A helical minibinder against a BON domain-containing protein

A tryptophan on a loop is the most distinctive residue of this site, which continues along a helix bearing valines, lysines, asparagines and another tryptophan. The target is a BON domain-containing protein from unclassified Elusimicrobiota, possibly just one domain of it. All structures and binding outcomes here come from computation, and none has been measured.

The target sequence: MVDFSRKMDWQINNNVKVELVKRWINVQKLSISSIKGNVEIKGEIEFTGKLAQDKDRTAILNFLKMTDLALRGISNVRSVKWNITGWQRVGNRWIQTTEGQKKEAQQKETVKEQEHGGE

The starting binder, two helices joined by a loop: SSAENEAFIESMERAAQDLKRQIDFAEKNGDDKEQIENMKALYRSMVKPIREISREFAEEAAQ

Backbone model:
């Protein structure tokens, strides 16, 4: 029973990571755990490769929604809780948090300063 | 040592091998190198525990 629950949580953990990697999410930026089928994902969403560029806010929100649905469909998963920087699930929708909006605005301002050059 | 332990190991090995086949396909097709490394890092993290757990079950069966 204890061994069975531990084996199940290991399978869930691997299956969650595979689904994230299939969706081009860098799992090295995430802490993923499963306890009796209750999955928690902490950290920062970062895409790898060609998907790291040019994603707008709406595309990311839809991507998170579809990814969350896929994880909830994994065998023996009872729940999925996200604690990730800049994004939050509210019911069946996703939003960019105020902190995510401030971080995005701050990063855009830094890029403009760099483009002006070091004068 | 039980048939349940062997079925668990086989299930875990099947998942790792499915990922390995996807990695091999991506390399053959010249897919994005950063994504391929992302997949390989996951594969390595899956294979190590499988080997350790297999060894533990084999030791239990030898008693």

Each mutant is built on the running best, initially this starting design, and compared with it. Substitutions are always in the binder.

What happens with M46N, in the second helix? Predicted affinity decreases sharply. The methionine lies against the target's N14, while the mutant cannot be placed on the target with confidence. Asparagine is shorter and more polar, so it probably cannot supply the same packing.

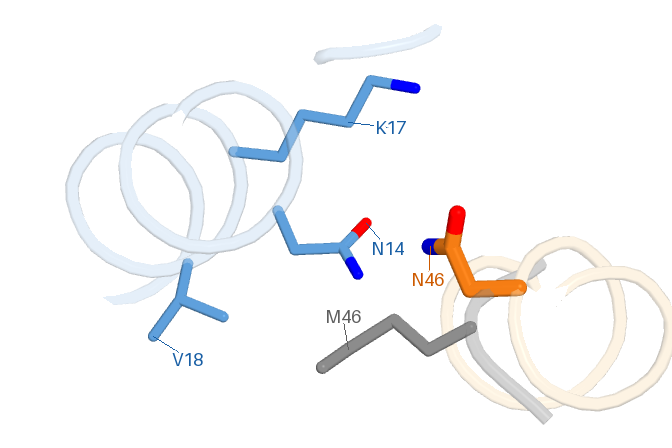
M46N laid onto the earlier pose near the target's N14, K17 and V18, with the old side chain gray, the new one orange and target residues blue. Each close-up shows one of several predicted models, with close polar atoms joined by dashes; the text counts only contacts that most of the models share.

And A41L, on the same helix? Again predicted affinity decreases steeply, leaving no reliable pose. The alanine only grazes the target's Q28, but that need not mean spare room, and leucine may be too bulky.

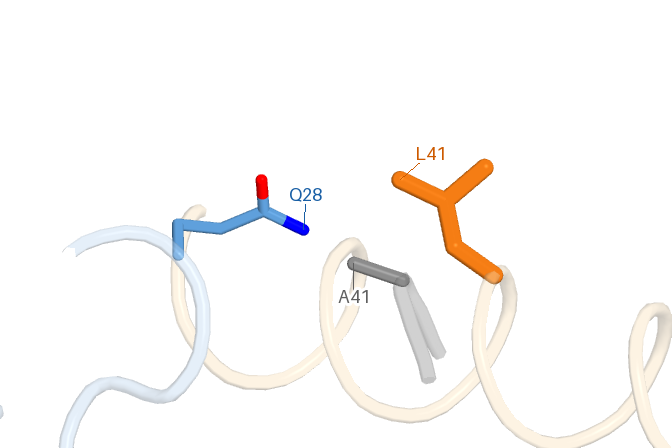
A41L beside the target's Q28.

What about M12V together with L42E? The pair brings a large decrease in predicted affinity and an uncertain pose. The binder's M12 merely brushes the target's W10 and N14, whereas L42 rests on the target's K17, V18 and V21. A charge against those valines is a plausible cause, though the substitutions are not tested apart.

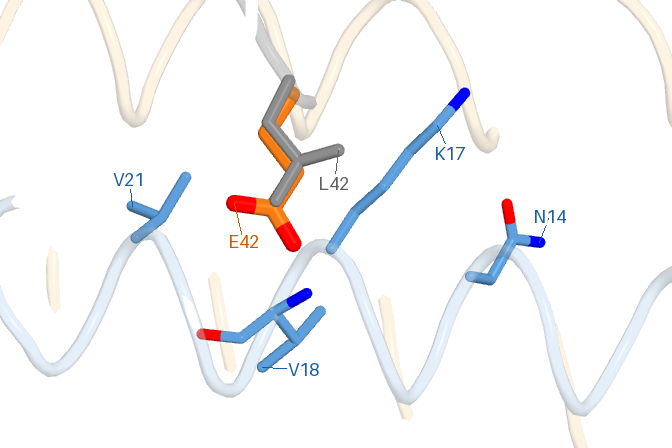
L42E laid onto the earlier pose, with the target's N14, K17, V18 and V21.

How do E34D and Q35D fare, early in the second helix? Predicted affinity decreases greatly. The binder's E34 touches the target's G49 and hydrogen bonds to its backbone. The binder's Q35 lies against the target's W24 and hydrogen bonds to T48 and the V21 backbone. The mutant has no dependable pose, but aspartate is shorter than either residue and lacks glutamine's amide donor.

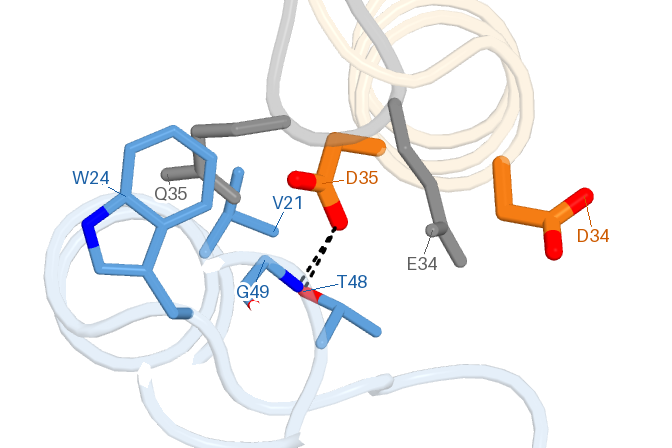
Q35D and E34D with the target's V21, W24, T48 and G49.

What do F8H and M12Y do in the first helix? They decrease predicted affinity by a wide margin, and the pose becomes unreliable. The binder's F8 nestles among the target's K7, W10 and Q11. Smaller, more polar histidine may fill that space poorly, or tyrosine may crowd the target's W10 and N14.

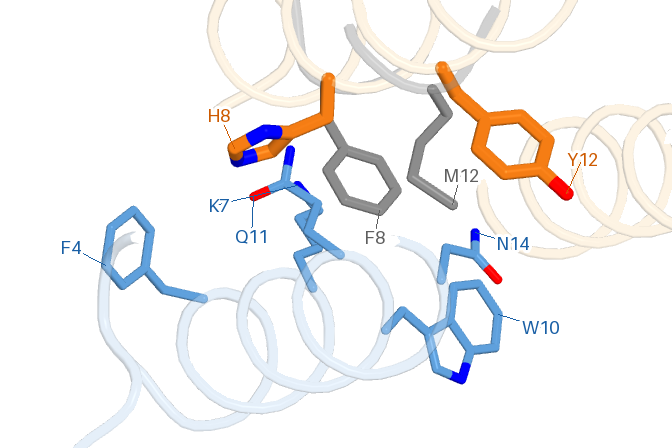
F8H and M12Y laid onto the earlier pose, with the target's F4, K7, W10, Q11 and N14.

Suppose S11Q comes with Q35F? Predicted affinity decreases heavily, with no trustworthy pose. The binder's S11 has only glancing contact with the target's Q11. Phenylalanine might seem a natural partner for the target's W24, but it cannot make the hydrogen bonds of Q35. Either substitution could be responsible.

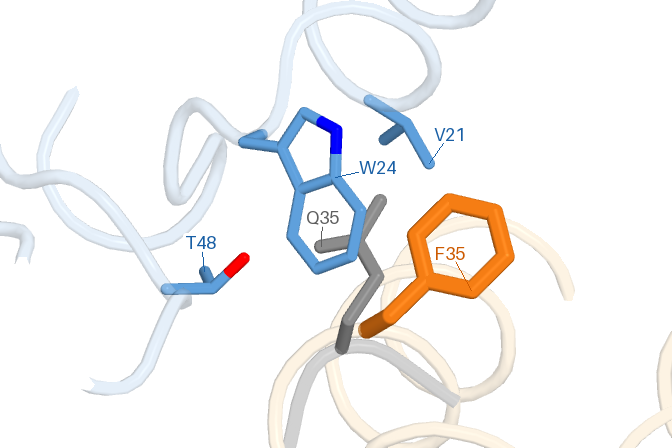
Q35F with the target's V21, W24 and T48.

What of Q22W, in the first helix? Predicted affinity decreases, though less drastically. The glutamine has no lasting contact with the target and the mutant has no convincing pose, so contacts offer no explanation.

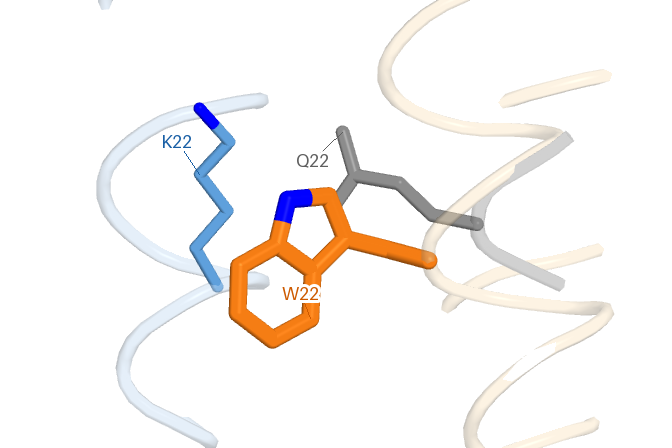
Q22W near the target's K22.

And P49Q, within the second helix? Predicted affinity increases. Proline makes no regular contact, whereas glutamine hydrogen bonds to the target's N14. Farther along, the binder's F57 meets the target's W10, and the binder's E60 bonds to the target's V2 backbone. Removing proline probably also steadies the helix by restoring a backbone hydrogen bond. This mutant becomes the running best.

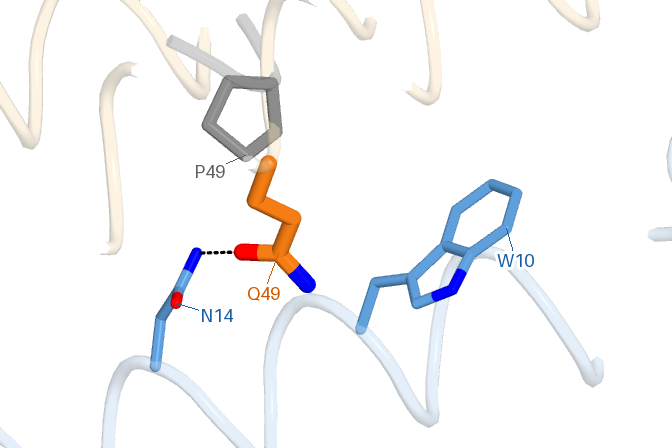
P49Q with the target's W10 and N14.

What does Q22M do? It increases predicted affinity and is carried forward. Unlike glutamine, methionine settles against the target's K22, although the binder's F57 leaves the target's W10. A flexible nonpolar chain may suit lysine's hydrocarbon stem better than a rigid indole, though tryptophan was tried before P49Q was present.

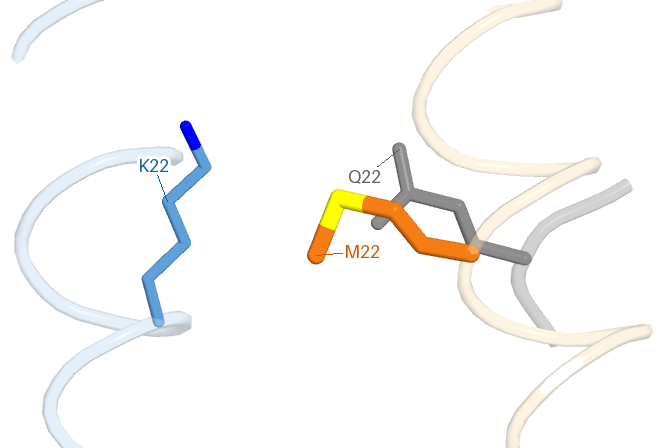
Q22M beside the target's K22.

What follows from A15L in the first helix with D32S in the loop? Predicted affinity increases, and both join the running best. Leucine reaches the target's N14, N15 and V18, where alanine had no steady contact. Serine trades aspartate's contacts with the target's W24, G49 and K50 for a hydrogen bond to the T48 backbone. The binder's E34 lets go of the target's G49, while the binder's N38 gains contact with the target's N26 and a bond to the V27 backbone. Both added packing and a resettled loop could contribute.

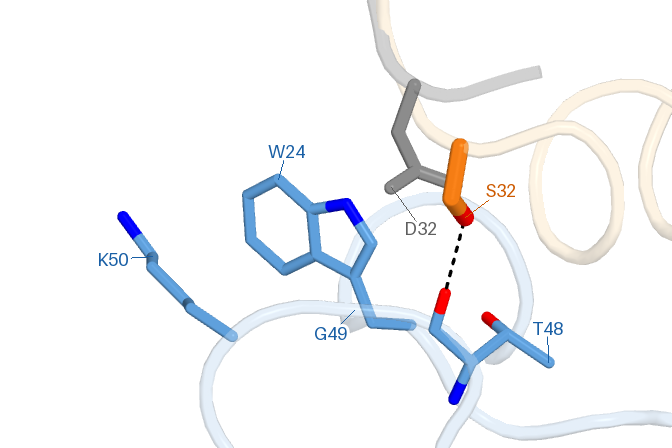
D32S with the target's W24, T48, G49 and K50.

How about D31I, also in the loop? The decrease in predicted affinity is large. Isoleucine touches the target's W24, which aspartate does not, and the binder's M39 and M46 gain packing too. However, the binder's Q35 and N38 lose their bonds to the target's V21 and V27 backbones, and N38 leaves the target's T48. The extra nonpolar contact apparently cannot repay those losses.

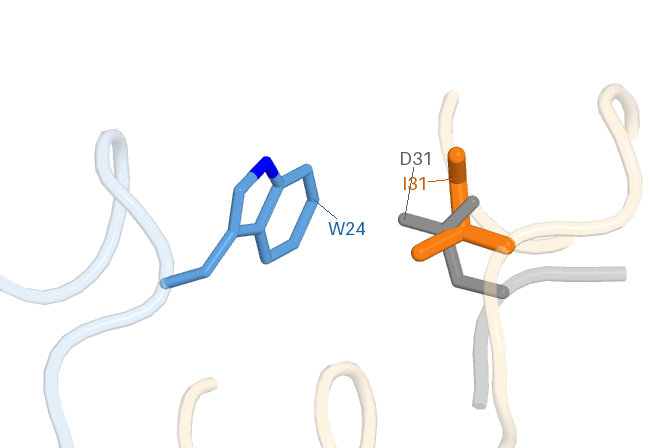
D31I beside the target's W24.

What does E34D do alone? Predicted affinity is essentially unchanged, so the running best keeps glutamate. Both residues touch the target's T48, and aspartate adds a bond to the G49 backbone. This casts suspicion on Q35D in the earlier pair, although the background has since changed.

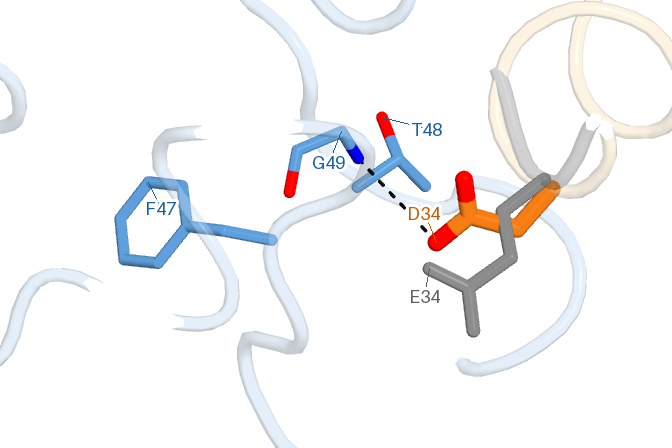
E34D with the target's F47, T48 and G49.

And E34D with A26F, in the first helix? Predicted affinity holds about level. Phenylalanine just skims the target's W24, where alanine had no regular contact, presumably too little to matter. Aspartate behaves as before, and the binder's N38 slips off the target's N26.

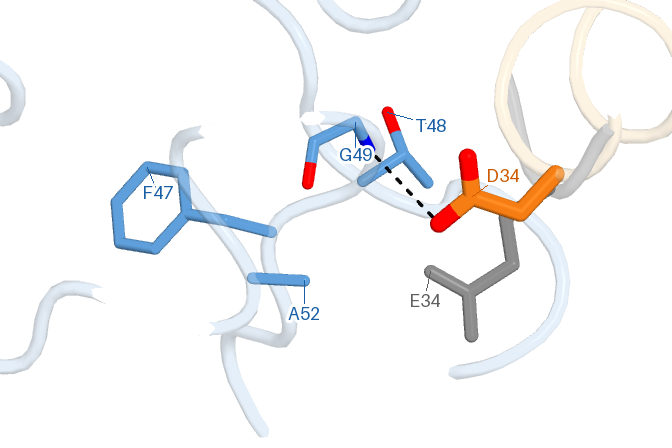
E34D near the target's F47, T48, G49 and A52.

What happens with L42M? Predicted affinity decreases markedly. Methionine keeps leucine's contacts with the target's K17, V18 and V21 and also reaches V27, but the binder's N38 loses its bond to that residue's backbone. Considering the earlier glutamate as well, this spot seems to want both leucine's nonpolar character and its branched shape.

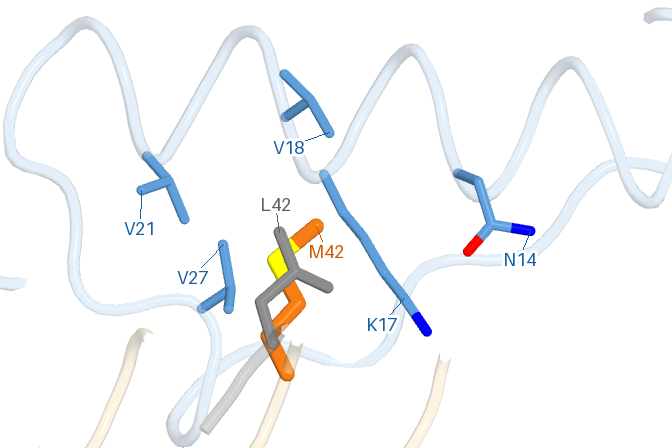
L42M among the target's N14, K17, V18, V21 and V27.

What about N38T, one turn away? A large decrease in predicted affinity follows. Asparagine fits against the target's V21, N26 and T48 and hydrogen bonds to the I25 and V27 backbones. Threonine makes only a bond to N26. The binder's A41 also leaves the target's Q28, and new contact between the binder's M12 and the target's N14 evidently does not compensate.

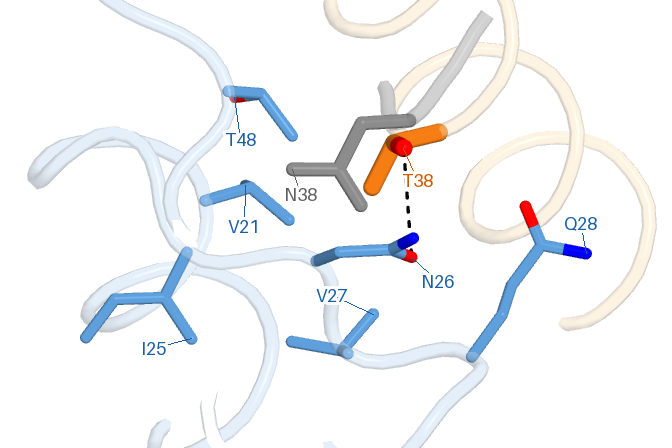
N38T with the target's V21, I25, N26, V27, Q28 and T48.

And N38K? Predicted affinity decreases sharply here too. Lysine retains only contact with the target's N26. The binder's Q35 loses its backbone bond and A41 its packing, although M46 reaches the target's V18. Asparagine's short amide can both donate and accept hydrogen bonds, in a geometry that neither replacement seems able to copy.

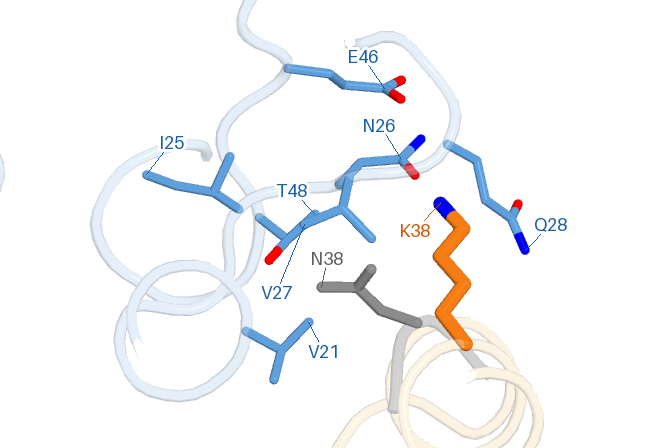
N38K with the target's V21, I25, N26, V27, Q28, E46 and T48.

What comes of Q17N with E34D? Predicted affinity stays much the same. Binder position 17, in the first helix, makes no sustained contact with either side chain. Aspartate again bonds to the target's G49, and the binder's N38 loses touch with the target's N26.

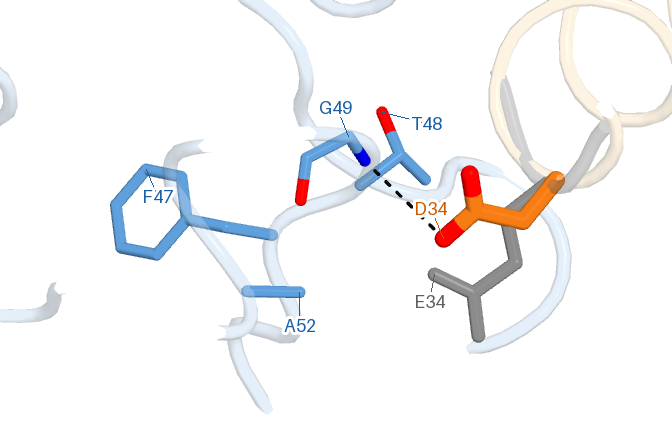
E34D beside the target's F47, T48, G49 and A52.

And K20Q with E34D? There is no appreciable change in predicted affinity. Neither lysine nor glutamine at this first-helix position engages the target, and aspartate repeats its contacts. None of the E34D mutants is carried forward.

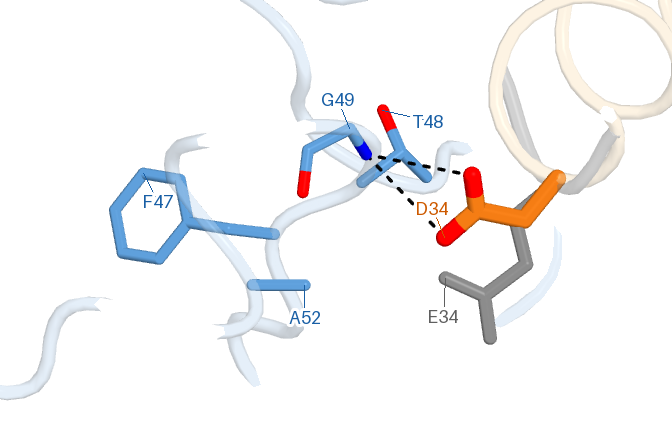
E34D with the target's F47, T48, G49 and A52.

What about S11N with Q35Y? Predicted affinity decreases greatly. The binder's S11 now hydrogen bonds to the target's Q11, which asparagine only brushes and the binder's F8 no longer reaches. Tyrosine still meets the target's W24 but loses glutamine's bonds to V21 and T48. Both regions suffer, so neither substitution can take the blame alone.

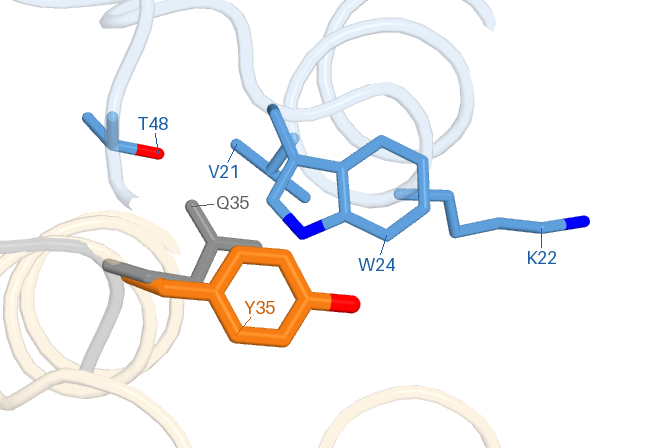
Q35Y with the target's V21, K22, W24 and T48.

The overall best therefore carries A15L, Q22M, D32S and P49Q. Its modelled interface is confident, and its predicted affinity is far above that of the start.

Its sequence: SSAENEAFIESMERLAQDLKRMIDFAEKNGDSKEQIENMKALYRSMVKQIREISREFAEEAAQ

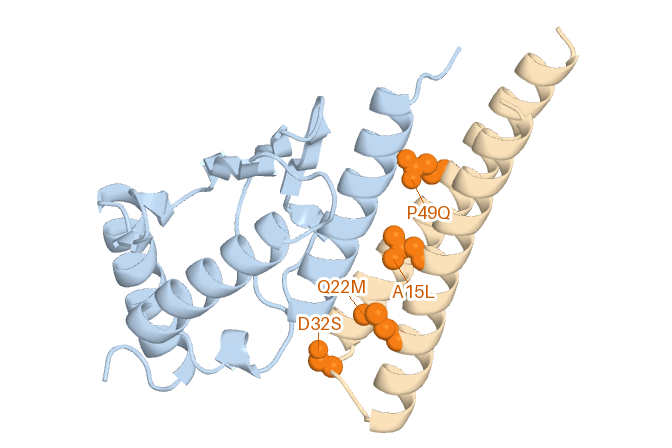
The final complex, with the target pale blue, the binder pale orange and side chains that differ from the start as orange spheres.

So what does this target want? Along its helix, the predictions favor well-fitted nonpolar side chains: binder L42 against the target's V18 and V21, M46 against N14, M22 against K22 and, on evidence from paired substitutions, F8 by W10 and L15 by V18. They also favor glutamine over proline at binder position 49, within bonding reach of the target's N14.

Around the target's W24 loop, the predictions favor amides that bond to exposed backbone: binder N38 above all, and probably Q35, with S32 nearby. Binder positions 17, 20, 26 and 34 tolerate the changes tried. The things to avoid are bulk at binder positions 22 and 41, a short polar residue at 46, and new nonpolar contacts, as at 31 or 42, that come at the cost of those backbone hydrogen bonds.